Student: The target is the UPF0235 protein GX563_11115 from Candidatus Bathyarchaeota: MSIKETNSGVILSIFVKPNSAKFRIELDGDELVVYATEEPERGKVNKEIIKELTKLFHAPVDLVSGSTSKEKKLFIQGVGVQEVQRLLQK

The starting design is an 89-residue minibinder: SEELEDALLYLNRIGFIVVVEQDKEKVKKAIKEIEEMAKEVELSGEMREVIEKMLKVLEEIVEKGFTKEDIKELIRLLRRFIYLVYESN

The two are predicted to dock like this:
């Protein structure tokens, strides 16, 4: 549910917890929680998440919904669900 | 560098424009913005080669439309550029 395959990539549905000591991702059952280090100021958390996920997946990442919400959807281009799942377990 | 990472955020947006929006006018604007970015950001020779190939693909898209072959090639080039930015470090 948190990881959905599309024709051209993957949609990640995440819940964001800002102000964390370090950036990390937890998959808790079928829920994906992203701990971001930035303050929940407009755009800072989103920018951090996009940068960190671009680095993790070596693939273009864009925010498709939830710009002002803790519940966000991101589009990861050119990857499949198995690759995403494998990289999230690191 | 921060400049390279900011360039990636912009390039990620271009991927979205091509794959999802498929808006020819936004692609035309993106070509000009990439050309200006390439003048201002320090790029390695290999990074510059990837950017030049991306520009060619974007120009093909403007001229011929959004083919699956061109979209796939653009995504491959974007991933190559991302790899060069974060390579092994």
């Amino acid at each position: 549910m948190s990881i959905k395959e599309t024709n051209s990539g993957v949609i990640l549905s995440i819940f964001v917890k800002p102000n964390s000591a370090k950036f990390r991702i937890e998959l808790d059952g079928d829920e994906l929680v992203v701990y971001a280090t930035e303050e929940p100021e407009r755009g800072k958390v989103n920018k951090e998440i996009i940068k960190e996920l671009t680095k993790l997946f070596h693939a273009p990442v864009d925010l498709v919904s939830g710009s002002t919400s803790k519940e966000k959807k991101l589009f990861i281009q050119g990857v499949g669900v198995q690759e995403v799942q494998r990289l999230l377990q690191k | 560098s921060e400049e390279l990472e900011d360039a990636l955020l912009y390039l990620n947006r271009i991927g979205f424009i091509v794959v999802v929006e498929q808006d020819k006018e936004k692609v035309k604007k993106a070509i000009k913005e990439i050309e200006e970015m390439a003048k201002e950001v320090e790029l390695s020779g290999e990074m510059r080669e990837v950017i030049e190939k991306m520009l060619k693909v974007l120009e093909e898209i403007v001229e011929k439309g959004f083919t699956k072959e061109d979209i796939k090639e653009l995504i491959r080039l974007l991933r190559r550029f991302i790899y060069l930015v974060y390579e092994s470090n």

Where do they meet?

Tutor: Binder helices 1 and 4 cover a target helix bearing Lys47, Ile50, Lys51, Thr54 and Lys55, the loop from His58 to Pro60, and strands carrying Val61, Asp62, Val64, Phe75 and Gln77. Every structure and outcome here is computed, and nothing is measured.

Student: Binder Asn12 hydrogen-bonds to target Thr54 and the Val61 backbone, and touches Pro60. What does glutamine in its place do?

Tutor: The modelled interface deteriorates. Glutamine keeps the Thr54 bond but loses Val61, probably because the longer side chain misplaces its amide.

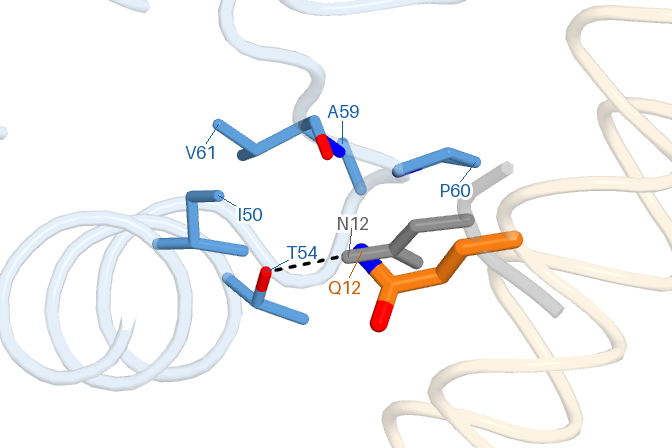
Glutamine (orange) in place of Asn12 (gray), with target residues including Thr54, Pro60 and Val61 in blue. Throughout, dashed lines are the polar contacts of just the one model drawn; only those that persist from model to model count as bonds in the text.

Student: And alanine in place of Phe16, which lies against target Asp62 and Val64?

Tutor: This candidate's modelled interface deteriorates relative to the start. Alanine reaches only Asp62, presumably leaving hydrophobic Val64 uncovered.

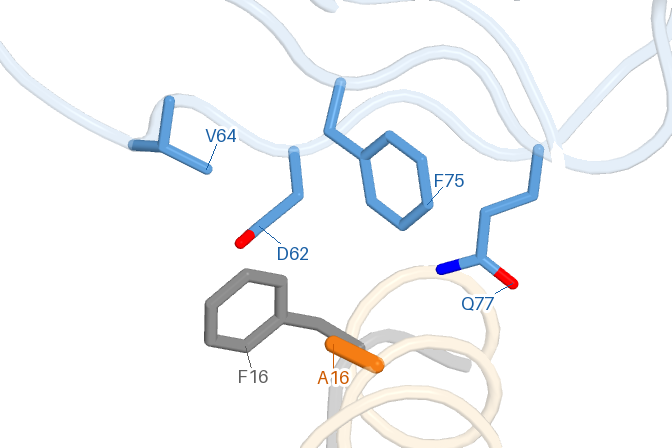
Alanine in place of Phe16, near target Asp62, Val64 and Phe75.

Student: Leu9 touches target Lys47, Ile50 and Lys51. What about methionine in its place?

Tutor: The modelled interface is essentially unchanged, so leucine stays. Methionine keeps Lys47 and Ile50, suggesting that another greasy side chain can serve here.

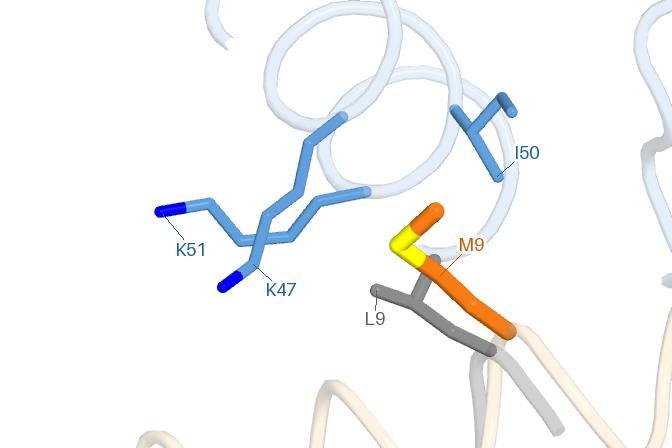
Methionine in place of Leu9, beside target Lys47, Ile50 and Lys51.

Student: What about tyrosine in place of binder Ile75, which contacts target Gln77?

Tutor: The modelled interface improves, making this the best design so far. Tyrosine touches target Pro60 and Gly78 as well as Gln77, so its broad ring probably covers this surface more fully.

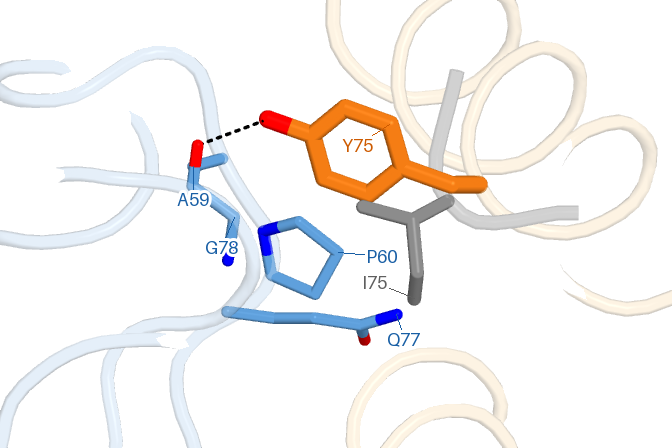
Tyrosine in place of Ile75, with target Pro60, Gln77 and Gly78.

Student: Building on that, take serine in place of Leu78 and valine in place of Ile82. Both old residues touch target Pro60, and Ile82 also meets Thr54, His58 and Ala59.

Tutor: The modelled interface deteriorates sharply. Serine only grazes Pro60, while valine loses Ala59 and Pro60. Uncovering the loop is the likely cost, though neither mutation can be blamed alone.

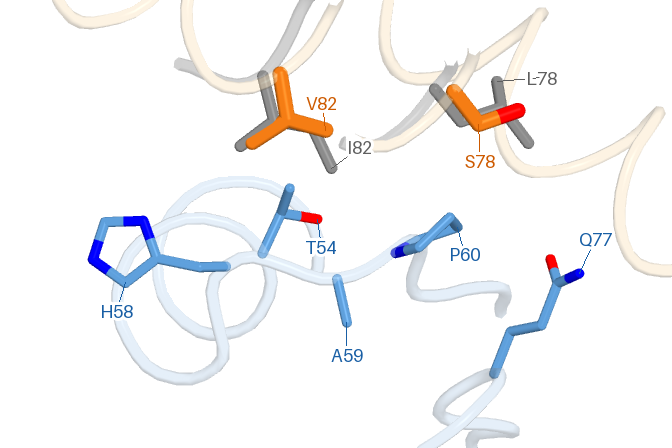
Serine in place of Leu78 and valine in place of Ile82, around target His58, Ala59 and Pro60.

Student: Asp6 forms a salt bridge with target Lys47. How does glutamine fare in its place?

Tutor: There is a large deterioration, with no reliable bound arrangement predicted. Glutamine is neutral, which suggests that the negative charge matters beside this lysine-rich helix.

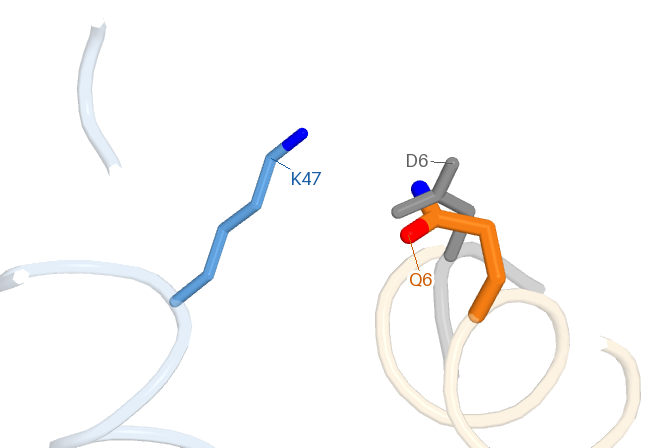
Glutamine in place of Asp6, near target Lys47.

Student: Consider aspartate in place of Glu5, tyrosine in place of Arg13 and tryptophan in place of Phe16. Glu5 pairs with target Lys51, Arg13 pairs with Asp62, and Phe16 now covers Asp62, Val64 and Phe75.

Tutor: The modelled interface deteriorates severely, and the binder's placement becomes uncertain. Losing the positive charge or crowding the strands with large rings could explain it, but the effects cannot be separated.

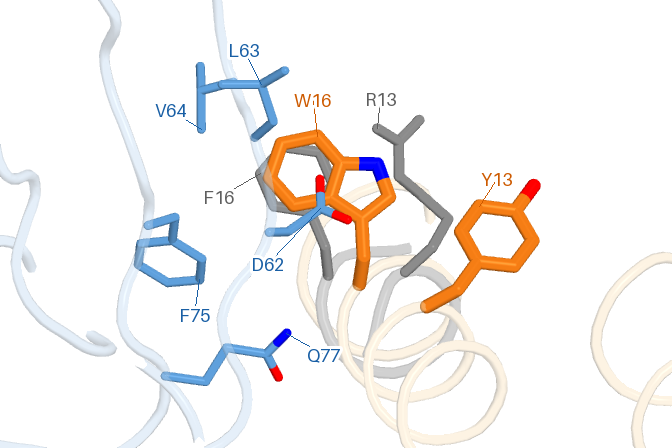
Tyrosine in place of Arg13 and tryptophan in place of Phe16, by target Asp62, Val64 and Phe75.

Student: What of glycine in place of Arg13, methionine in place of Phe16 and methionine in place of Arg79? The first two meet at target Asp62, and Arg79 hydrogen-bonds to the target's His58 backbone.

Tutor: Again the deterioration is large, leaving no dependable complex. Glycine cannot form a salt bridge and may loosen the helix, although either methionine could contribute.

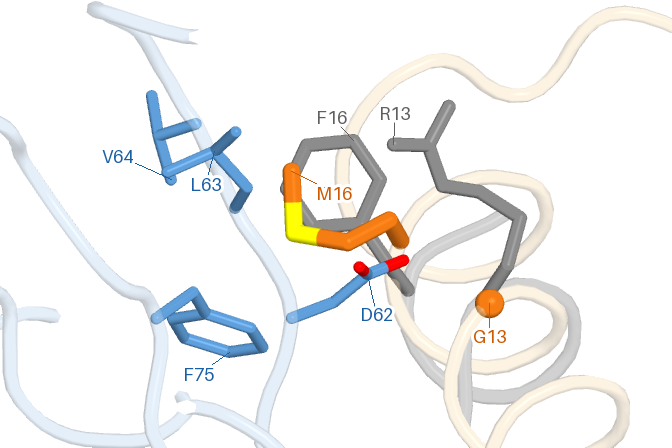
Glycine in place of Arg13 and methionine in place of Phe16, by target Asp62, Val64 and Phe75.

Student: Next comes arginine in place of binder Glu60, which has no lasting target contact, with phenylalanine in place of Tyr86, which rests on target Lys51 and Lys55.

Tutor: The modelled interface improves, and both mutations join the best design so far. Phe86 keeps both lysines and adds target Thr54, perhaps fitting closer without the hydroxyl. Arg60 makes no consistent contact, but an indirect contribution remains possible.

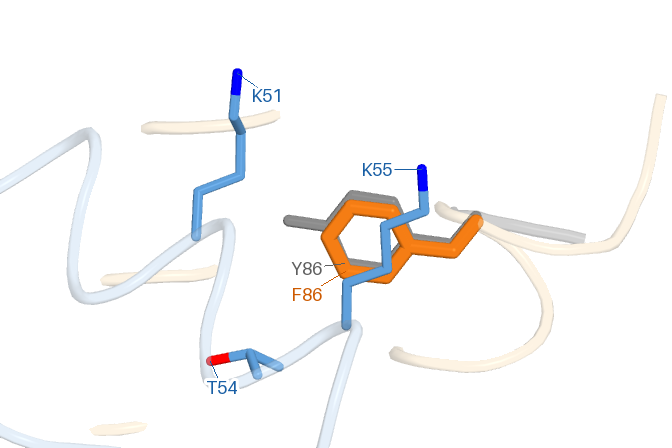
Phenylalanine in place of Tyr86, with target Lys51, Thr54 and Lys55.

Student: How about leucine in place of Asn12 and glutamine in place of Ile82? Asn12 bonds to target Thr54 and Val61, while Ile82 covers Thr54 and the loop.

Tutor: The modelled interface deteriorates greatly, and no trustworthy placement emerges. Leucine's side chain cannot hydrogen-bond, and glutamine brings polarity to a packing position. Either might be responsible.

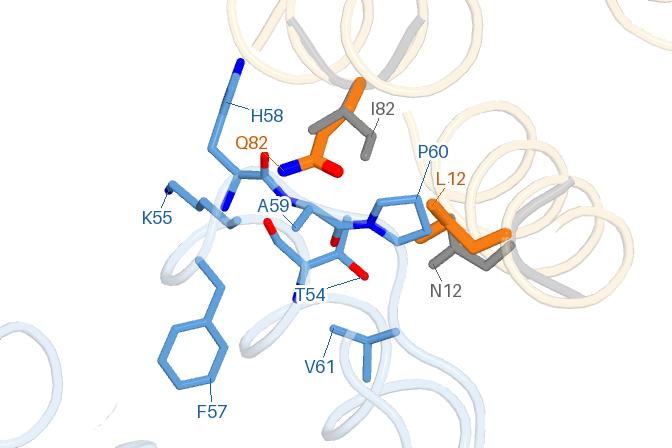
Leucine in place of Asn12 and glutamine in place of Ile82, overlaid on the earlier design's pose, near target Thr54, Pro60 and Val61.

Student: Take aspartate in place of Glu5, isoleucine in place of Leu9 and glutamine in place of Asn89. Glu5 pairs with target Lys51, Leu9 touches Lys47 and Ile50, and Asn89 has no regular partner.

Tutor: Together they improve the modelled interface, so all are carried forward. Asp5 and Ile9 preserve the old contacts, and Gln89 adds a hydrogen bond to target Lys51. Its longer reach may help, but this candidate does not isolate it.

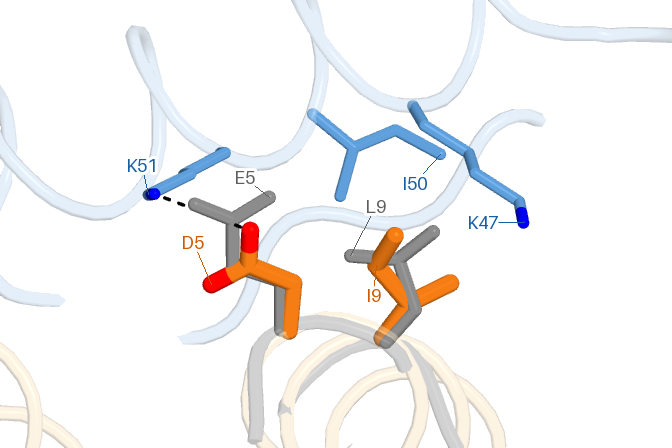
Aspartate in place of Glu5 and isoleucine in place of Leu9, beside target Lys47, Ile50 and Lys51.

Student: Val19 touches target Gln77, and Val20 touches target Phe75. What happens with isoleucine in place of each?

Tutor: The modelled interface deteriorates. Ile20 keeps Phe75, but Ile19 only brushes target Ser8 and Gln77, and binder Tyr75 loses a hydrogen bond to the target's Gly78 backbone. The extra bulk may shift this edge.

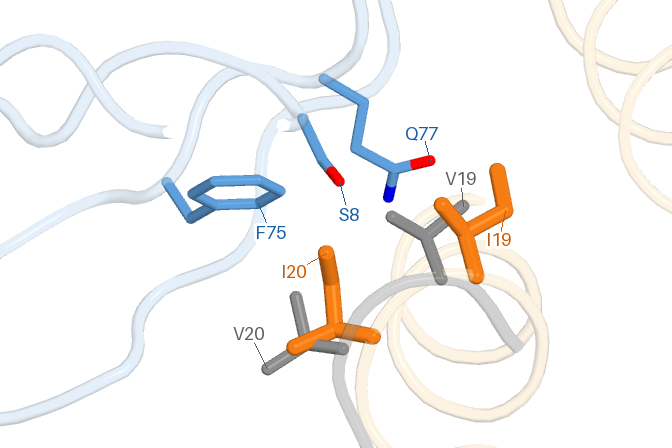
Isoleucine in place of Val19 and Val20, near target Ser8, Phe75 and Gln77.

Student: And tryptophan in place of Asn12, the partner of target Thr54 and Val61?

Tutor: A steep deterioration follows, with no credible docking. The ring is probably too large for this spot and unable to reproduce the amide's bonds.

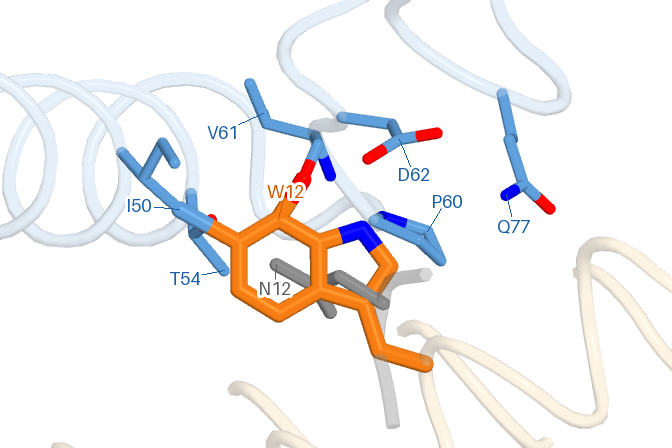
Tryptophan in place of Asn12, among target Ile50, Thr54, Pro60 and Val61.

Student: What about lysine in place of Arg13, which pairs with target Asp62 and now bonds to the Leu63 backbone, plus serine in place of Tyr83, which touches target His58?

Tutor: The modelled interface holds about level, and neither mutation is kept. Lysine retains the salt bridge without the backbone bond, while Ser83 and binder Arg79 gain hydrogen bonds to His58. Gains and losses may balance.

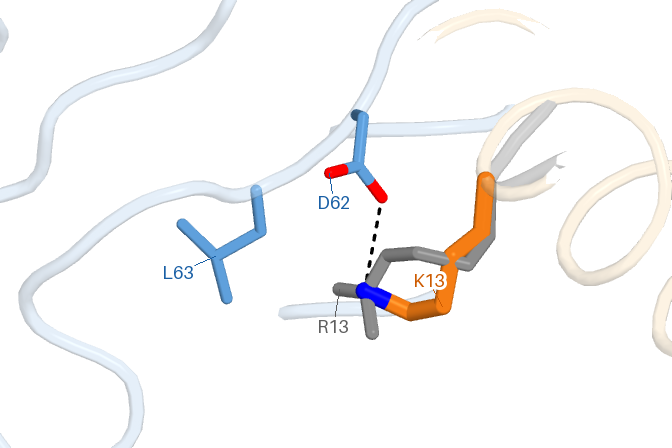
Lysine in place of Arg13, with target Asp62 and Leu63.

Student: Suppose we have phenylalanine in place of Leu8, which touches target Thr54, and aspartate in place of Asn12, which bonds to Thr54 and Val61.

Tutor: The modelled interface deteriorates drastically, leaving the binding arrangement unresolved. Aspartate lacks asparagine's hydrogen-bond donor, a plausible cause, though phenylalanine might also crowd Thr54.

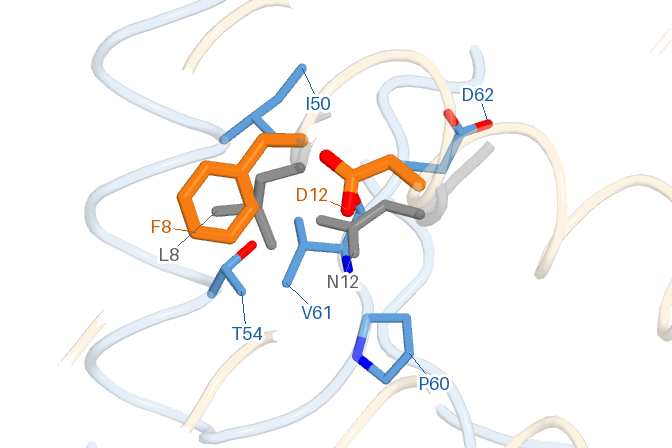
Phenylalanine in place of Leu8 and aspartate in place of Asn12, overlaid on the earlier design's pose, near target Ile50, Thr54 and Val61.

Student: How about tyrosine in place of Asp5, valine in place of Ile82 and asparagine in place of Tyr83? Asp5 pairs with target Lys51, Ile82 covers Thr54 and the loop, and Tyr83 meets His58.

Tutor: This candidate's modelled interface deteriorates heavily, and its contacts cannot be read reliably. Removing a charge pair while thinning the loop's cover is a possible explanation.

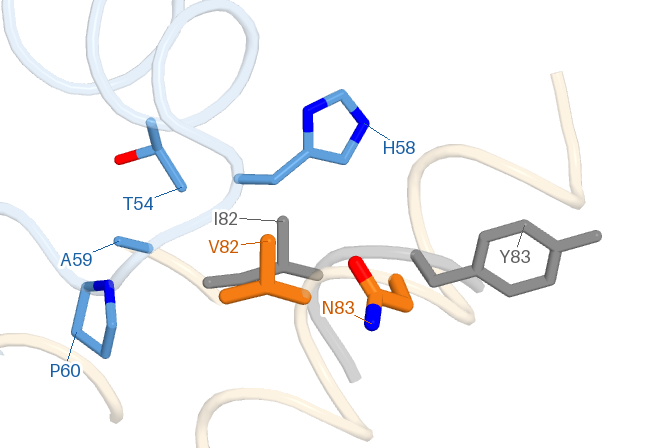
Valine in place of Ile82 and asparagine in place of Tyr83, near target Thr54, His58 and Pro60.

Student: Which design is best overall?

Tutor: It is the one carrying Asp5, Ile9, Arg60, Tyr75, Phe86 and Gln89: SEELDDALIYLNRIGFIVVVEQDKEKVKKAIKEIEEMAKEVELSGEMREVIEKMLKVLERIVEKGFTKEDIKELYRLLRRFIYLVFESQ

Its interface is confidently predicted and greatly improved over the start.

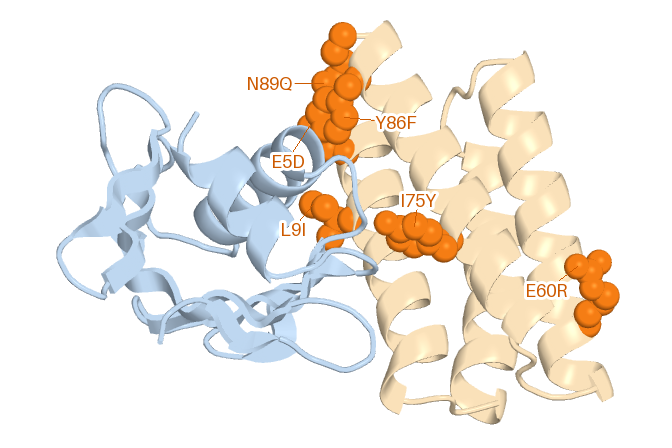
The final complex, with the target pale blue, the binder pale orange and side chains that differ from the start as orange spheres.

Student: So what does this target want from a binder?

Tutor: On helix 1, the predictions favor Asn12, a compact amide bridging target Thr54 and the Val61 backbone. They favor acidic residues at 5 and 6 facing target Lys51 and Lys47, a hydrophobic residue at 9, and a positive charge at 13 facing target Asp62. Phe16 and the valines at 19 and 20 cover the strands.

On helix 4, they favor Tyr75, Leu78 and Ile82 around target Pro60. Phe86 and the nearby Gln89 appear to suit the target helix, though each arrives with other mutations.

The predictions argue against replacing Asn12, neutralizing Asp6, trimming Phe16 to alanine, enlarging both valines, or shrinking Leu78 and Ile82 together.